User: How does this minibinder sit on its target, a Pyramidobacter nuclease?
Target: MAYFKIKGQSASAGYATGEYGGPRTDIIEAVDRDGALEAAVRSGFYRKGLTAELCRGKWACYAKEGGKLAKVCEVYANNGTEARLAALKFHGYKFVEEVRRISA
Starting binder: SEEVRREYRAAPPAERARLFHLARDFIEGLIDLEERLGIERPTFRQQMDALRRAVEARVPDPTRRIFVMWLLEMIMSGQIDYDADDGAAQ

Model: Binder I31, E34 and Q47 gather around target T81, near the start of a helix. Binder E40, P42 and F44 form backbone hydrogen bonds along the target strand E97 to R101, while a binder loop places D83 against target K89. All structures and binding outcomes here are computed, not measured. Each mutant is compared with the parent, the best binder so far.

User: Judge the L30V, E40P, Y82L mutant: does binding drop?

Model: Yes, predicted binding drops sharply. Binder V30 hardly reaches target T81, and P40 keeps the backbone bond to target R101 but loses the packing. Binder L82 still meets target L85. Thinner packing may be responsible.

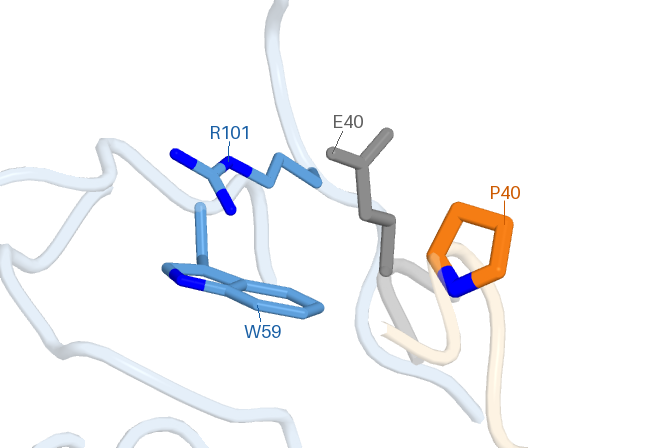
E40P near target W59 and R101, with the old side chain gray, the new orange and target residues blue. Throughout, dashed lines are the polar contacts of just the one model drawn; a bond that most other predictions lack is treated as absent in the text.

User: Do A17I, H21F, E40V and G78D do anything to binding?

Model: Yes, they greatly weaken predicted binding, leaving no reliable pose. Phenylalanine cannot reproduce binder H21's hydrogen bond to target Y20, one possible cause among several.

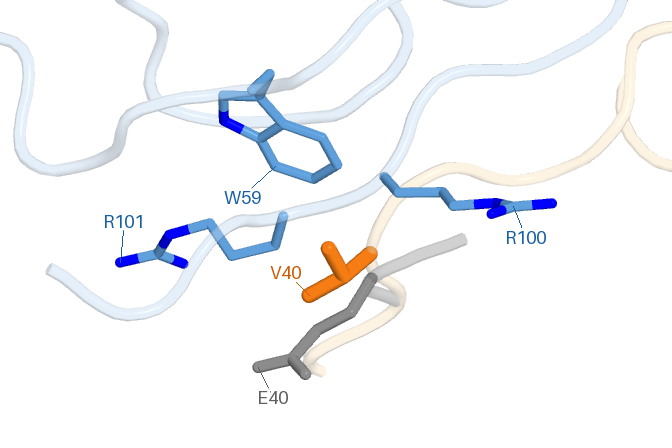
E40V overlaid on the parent's pose, beside target W59, R100 and R101.

User: Is E34D, F44V, Q47V likely to gain or lose affinity?

Model: It is predicted to lose a great deal, and its placement is uncertain. In the parent, binder E34 hydrogen-bonds to the backbone of target G80 and T81, and binder Q47 to target T81 and R84. Aspartate may fall short, and valine's side chain cannot hydrogen-bond.

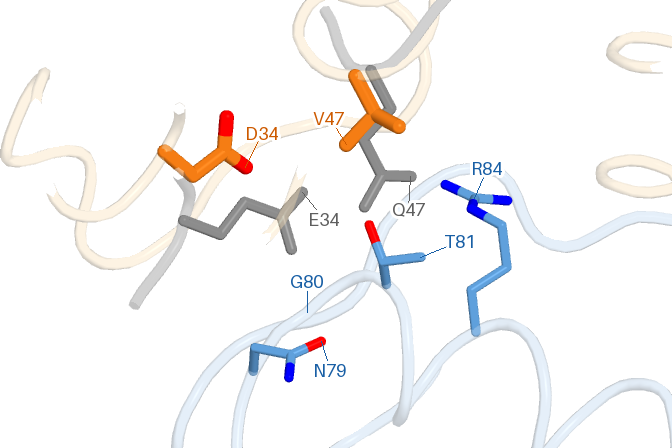
E34D and Q47V overlaid on the parent's pose, near target G80, T81 and R84.

User: Might A14I, H21L, L30R bind more poorly?

Model: Yes, far poorer binding is expected, with no dependable pose. Leucine cannot keep the hydrogen bond to target Y20, and arginine may fit badly where binder L30 rests against target T81.

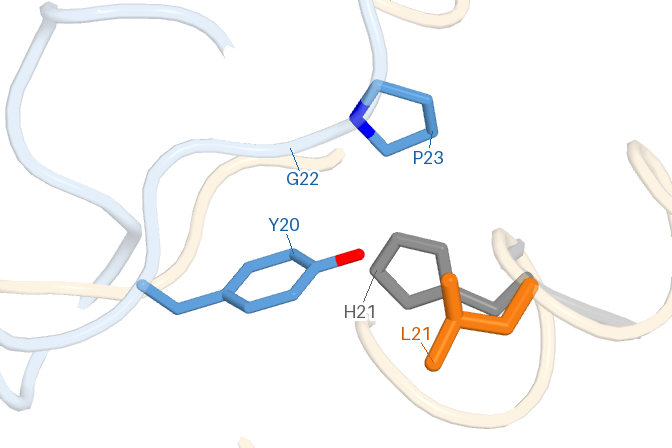
H21L overlaid on the parent's pose, beside target Y20, G22 and P23.

User: Are R24Y, E35Q, P42A and F44A bad news for binding?

Model: No, the prediction is neutral. Binder Y24 still touches target P23, and binder Q35 bonds to target N79 without the charge that sat near target E53 and E82. F44A gives up packing against target R84 and F95, but both alanines keep their backbone bonds, which may explain the tolerance. The parent stays.

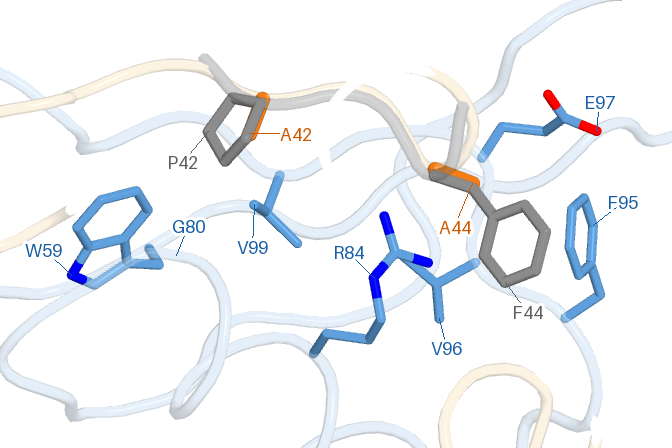
F44A and P42A near target R84, F95, E97 and V99.

User: Judge E35D, T43D, S77V: does binding fall?

Model: Yes, modelled binding falls. Binder D43 puts a negative charge beside target E98, a plausible penalty. Binder D35 keeps its hydrogen bond to target N79 but loses the packing, and binder V77 only grazes target F95.

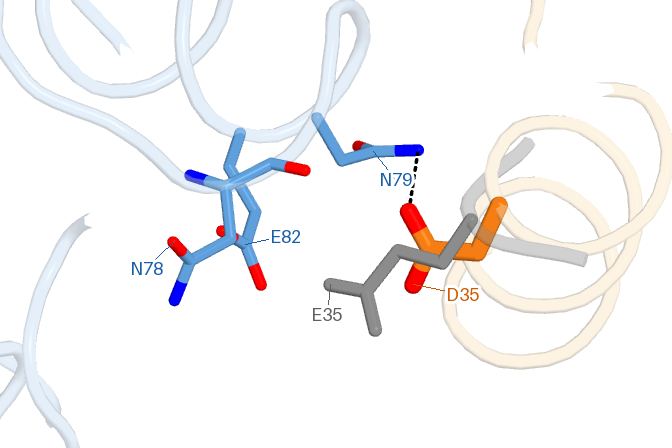
E35D beside target N78, N79 and E82.

User: Do L30A, E34K and D83L affect binding at all?

Model: Yes, predicted binding is far weaker, and no clear pose emerges. A helix's beginning generally favors negative charge, so lysine probably suits target G80 and T81 poorly. Leucine also cannot preserve the salt bridge to target K89.

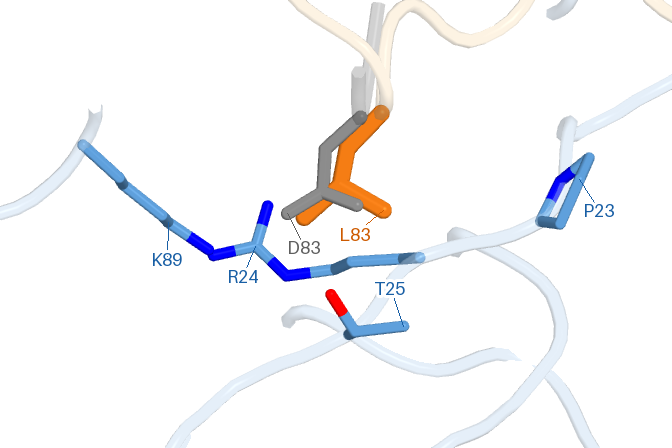
D83L overlaid on the parent's pose, near target R24, T25 and K89.

User: Assess R41Q, P42A, D83F, A89L: affinity gained or lost?

Model: A gain is predicted, and this becomes the parent. Binder F83 trades the salt bridge for packing across target D26, I27, L85 and K89. Binder Q41 removes a positive charge beside target R100 and hydrogen-bonds to target E98. Either could help, as could a new salt bridge from binder D85 to target R24. Binder A42 keeps its backbone bond, while L89 makes no lasting contact.

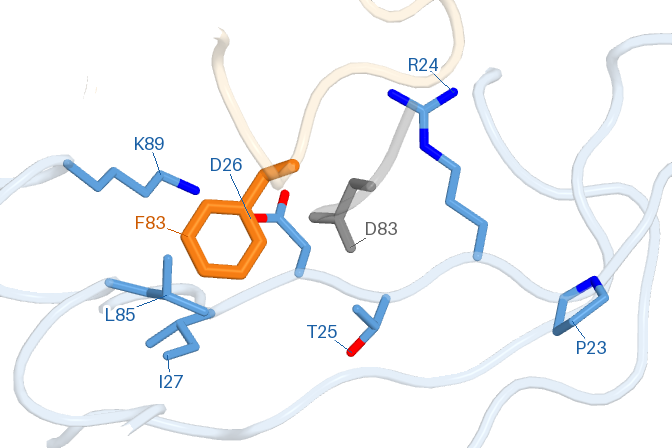
D83F among target D26, I27, L85 and K89.

User: Might R24E, A42R, Q47R, F83N be a poorer binder?

Model: Yes, it is expected to be much poorer, with no trustworthy pose. Asparagine lacks binder F83's broad hydrophobic face, and binder R47 could repel target R84, though neither effect is isolated.

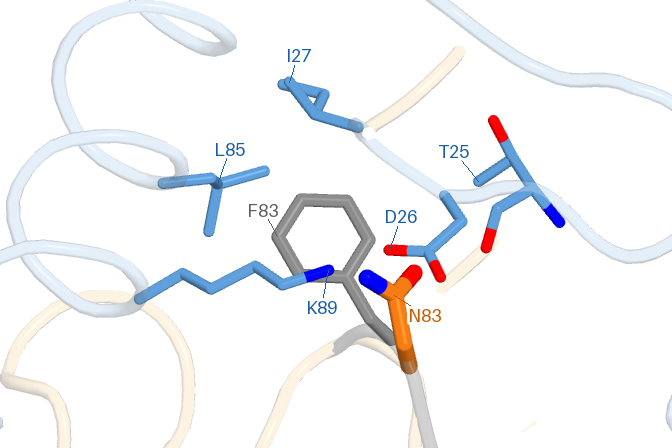
F83N overlaid on the parent's pose, near target I27, L85 and K89.

User: Do L30T, I39A, E40V and S77L spell trouble?

Model: No, computed binding holds, and the parent stays. Binder positions 30 and 39 only brush the target before and after, and V40 retains both contacts with target R101. Binder L77 settles against target F95, perhaps offsetting contacts lost around target T81.

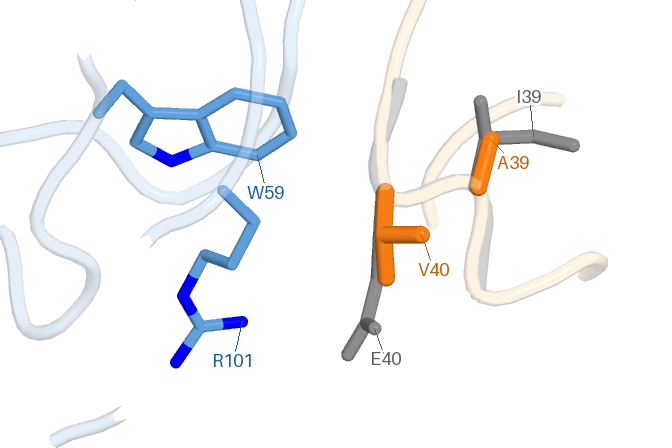
E40V and I39A beside target W59 and R101.

User: Judge A17L, I27V, F44L: does binding drop?

Model: Yes, it is predicted to drop. Binder positions 14 and 17 both lose their packing against target Y15, which may matter. Binder L44 keeps phenylalanine's partners, and V27 remains marginal to the interface.

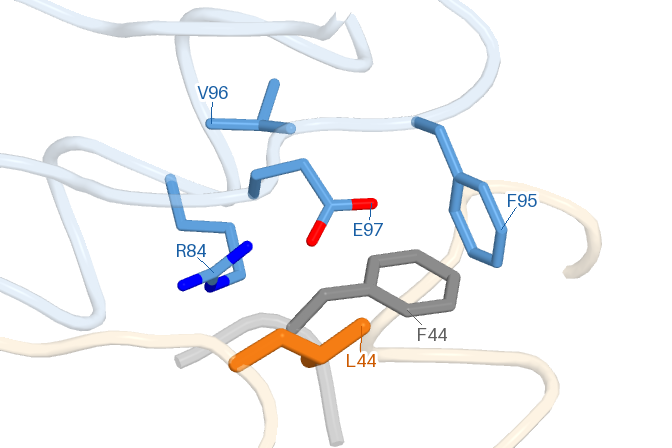
F44L near target R84, F95 and E97.

User: Do F44Y, M76I and D81E make any difference?

Model: Not really; predicted binding is similar, so they are not kept. Binder Y44 and I76 still lie against target R84, although packing with target F95 and T81, respectively, disappears. Binder position 81 has no stable contact either way.

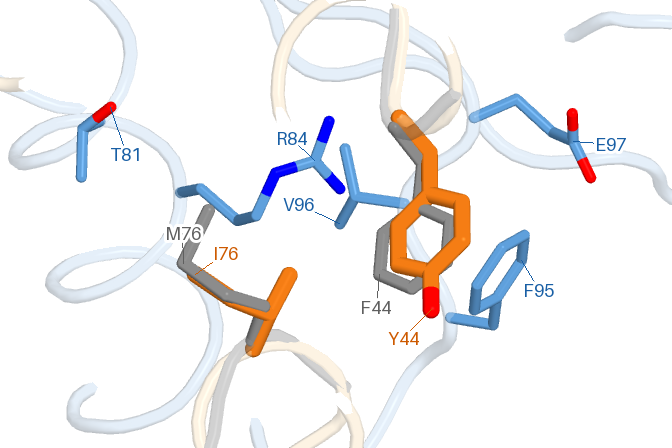
F44Y and M76I near target T81, R84 and F95.

User: Should A17V, E34Q, Q90R gain or lose affinity?

Model: Likely neither; modelled affinity holds and the parent stays. Binder Q34 lets go of target G80 but still hydrogen-bonds to T81, suggesting that charge is dispensable here. Binder V17 keeps contact with target Y15, and binder R90 reaches target Y93.

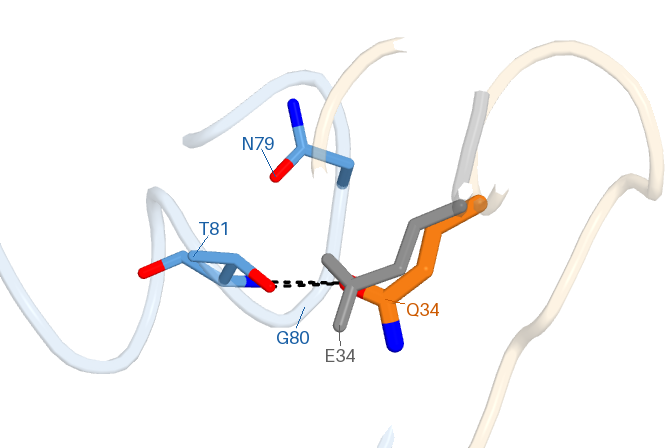
E34Q beside target N79, G80 and T81.

User: Might I31V, E40H, Q47E bind less well?

Model: Yes, poorer binding is expected. The contacts don't readily explain it: binder V31 and H40 keep their partners, and E47 even gains a salt bridge to target R84. Binder E34 does lose its packing against target G80.

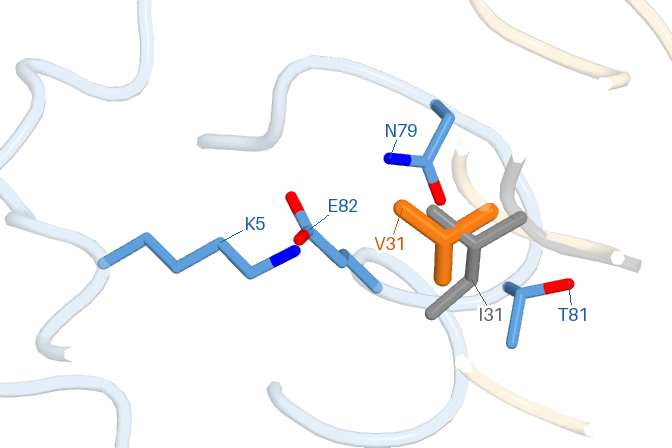
I31V near target N79, T81 and E82.

User: Are E28H, M76Y, G78Y and F83K bad news?

Model: Yes, predicted binding suffers badly. Binder K83 forms a salt bridge with target D26 but abandons target I27, L85 and K89. Binder H28, Y76 and Y78 make new contacts, yet their bulk may shift the fit: binder R24 loses its bond to target P23 and approaches the like-charged target R24.

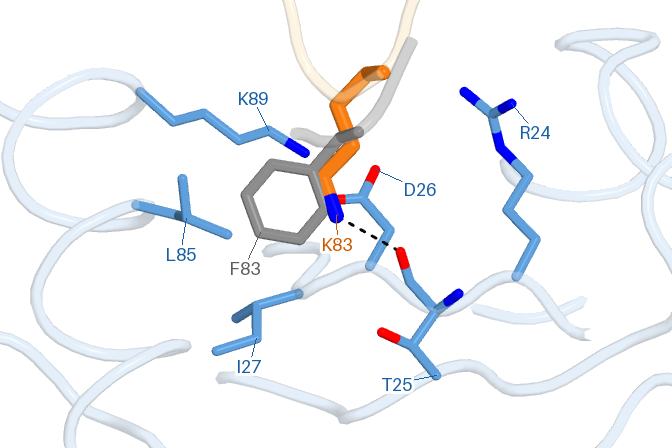
F83K among target D26, I27, L85 and K89.

User: Judge I31M, W70Y, M76L: does binding fall?

Model: No, predicted binding climbs, making this the parent. Binder M31 covers the same target N79, T81 and E82, perhaps fitting better through its flexibility. Nearby, binder E35 meets target N78 and no longer sits close to the negative target E82. Binder L76 keeps target R84 but leaves T81, and binder Y70 has no persistent target contact. No single mutation can be credited.

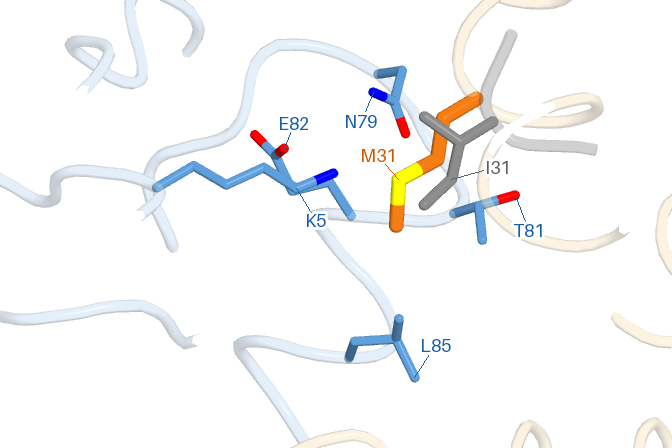
I31M near target N79, T81 and E82.

User: Which design comes out best overall?

Model: That last mutant, predicted to bind better than the start, carries I31M, R41Q, P42A, W70Y, M76L, D83F and A89L: SEEVRREYRAAPPAERARLFHLARDFIEGLMDLEERLGIEQATFRQQMDALRRAVEARVPDPTRRIFVMYLLEMILSGQIDYFADDGALQ

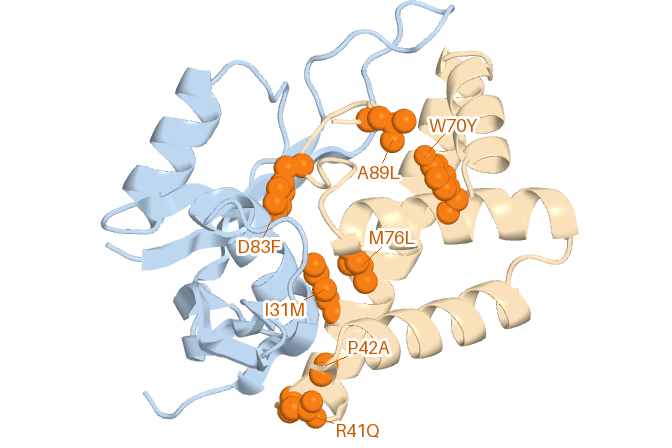
The final complex, with the target pale blue, the binder pale orange and side chains changed from the start as orange spheres.

User: What does this target want from a binder?

Model: Around target G80 to R84, the predictions favor hydrogen-bonding side chains with enough reach, glutamate or glutamine at binder 34 and glutamine at 47, flanked by hydrophobic residues at 31 and 76. Along the target strand, binder 40, 42 and 44 bond through their backbones and accept some substitutions, while neutral glutamine suits 41. Phenylalanine is favored at binder 83, against target I27, L85 and K89.

Because the mutations come in groups, these preferences are inferences. They argue for keeping binder H21 and avoiding short or positive side chains at 34, proline at 40, negative charge at 43, and polar replacements for F83.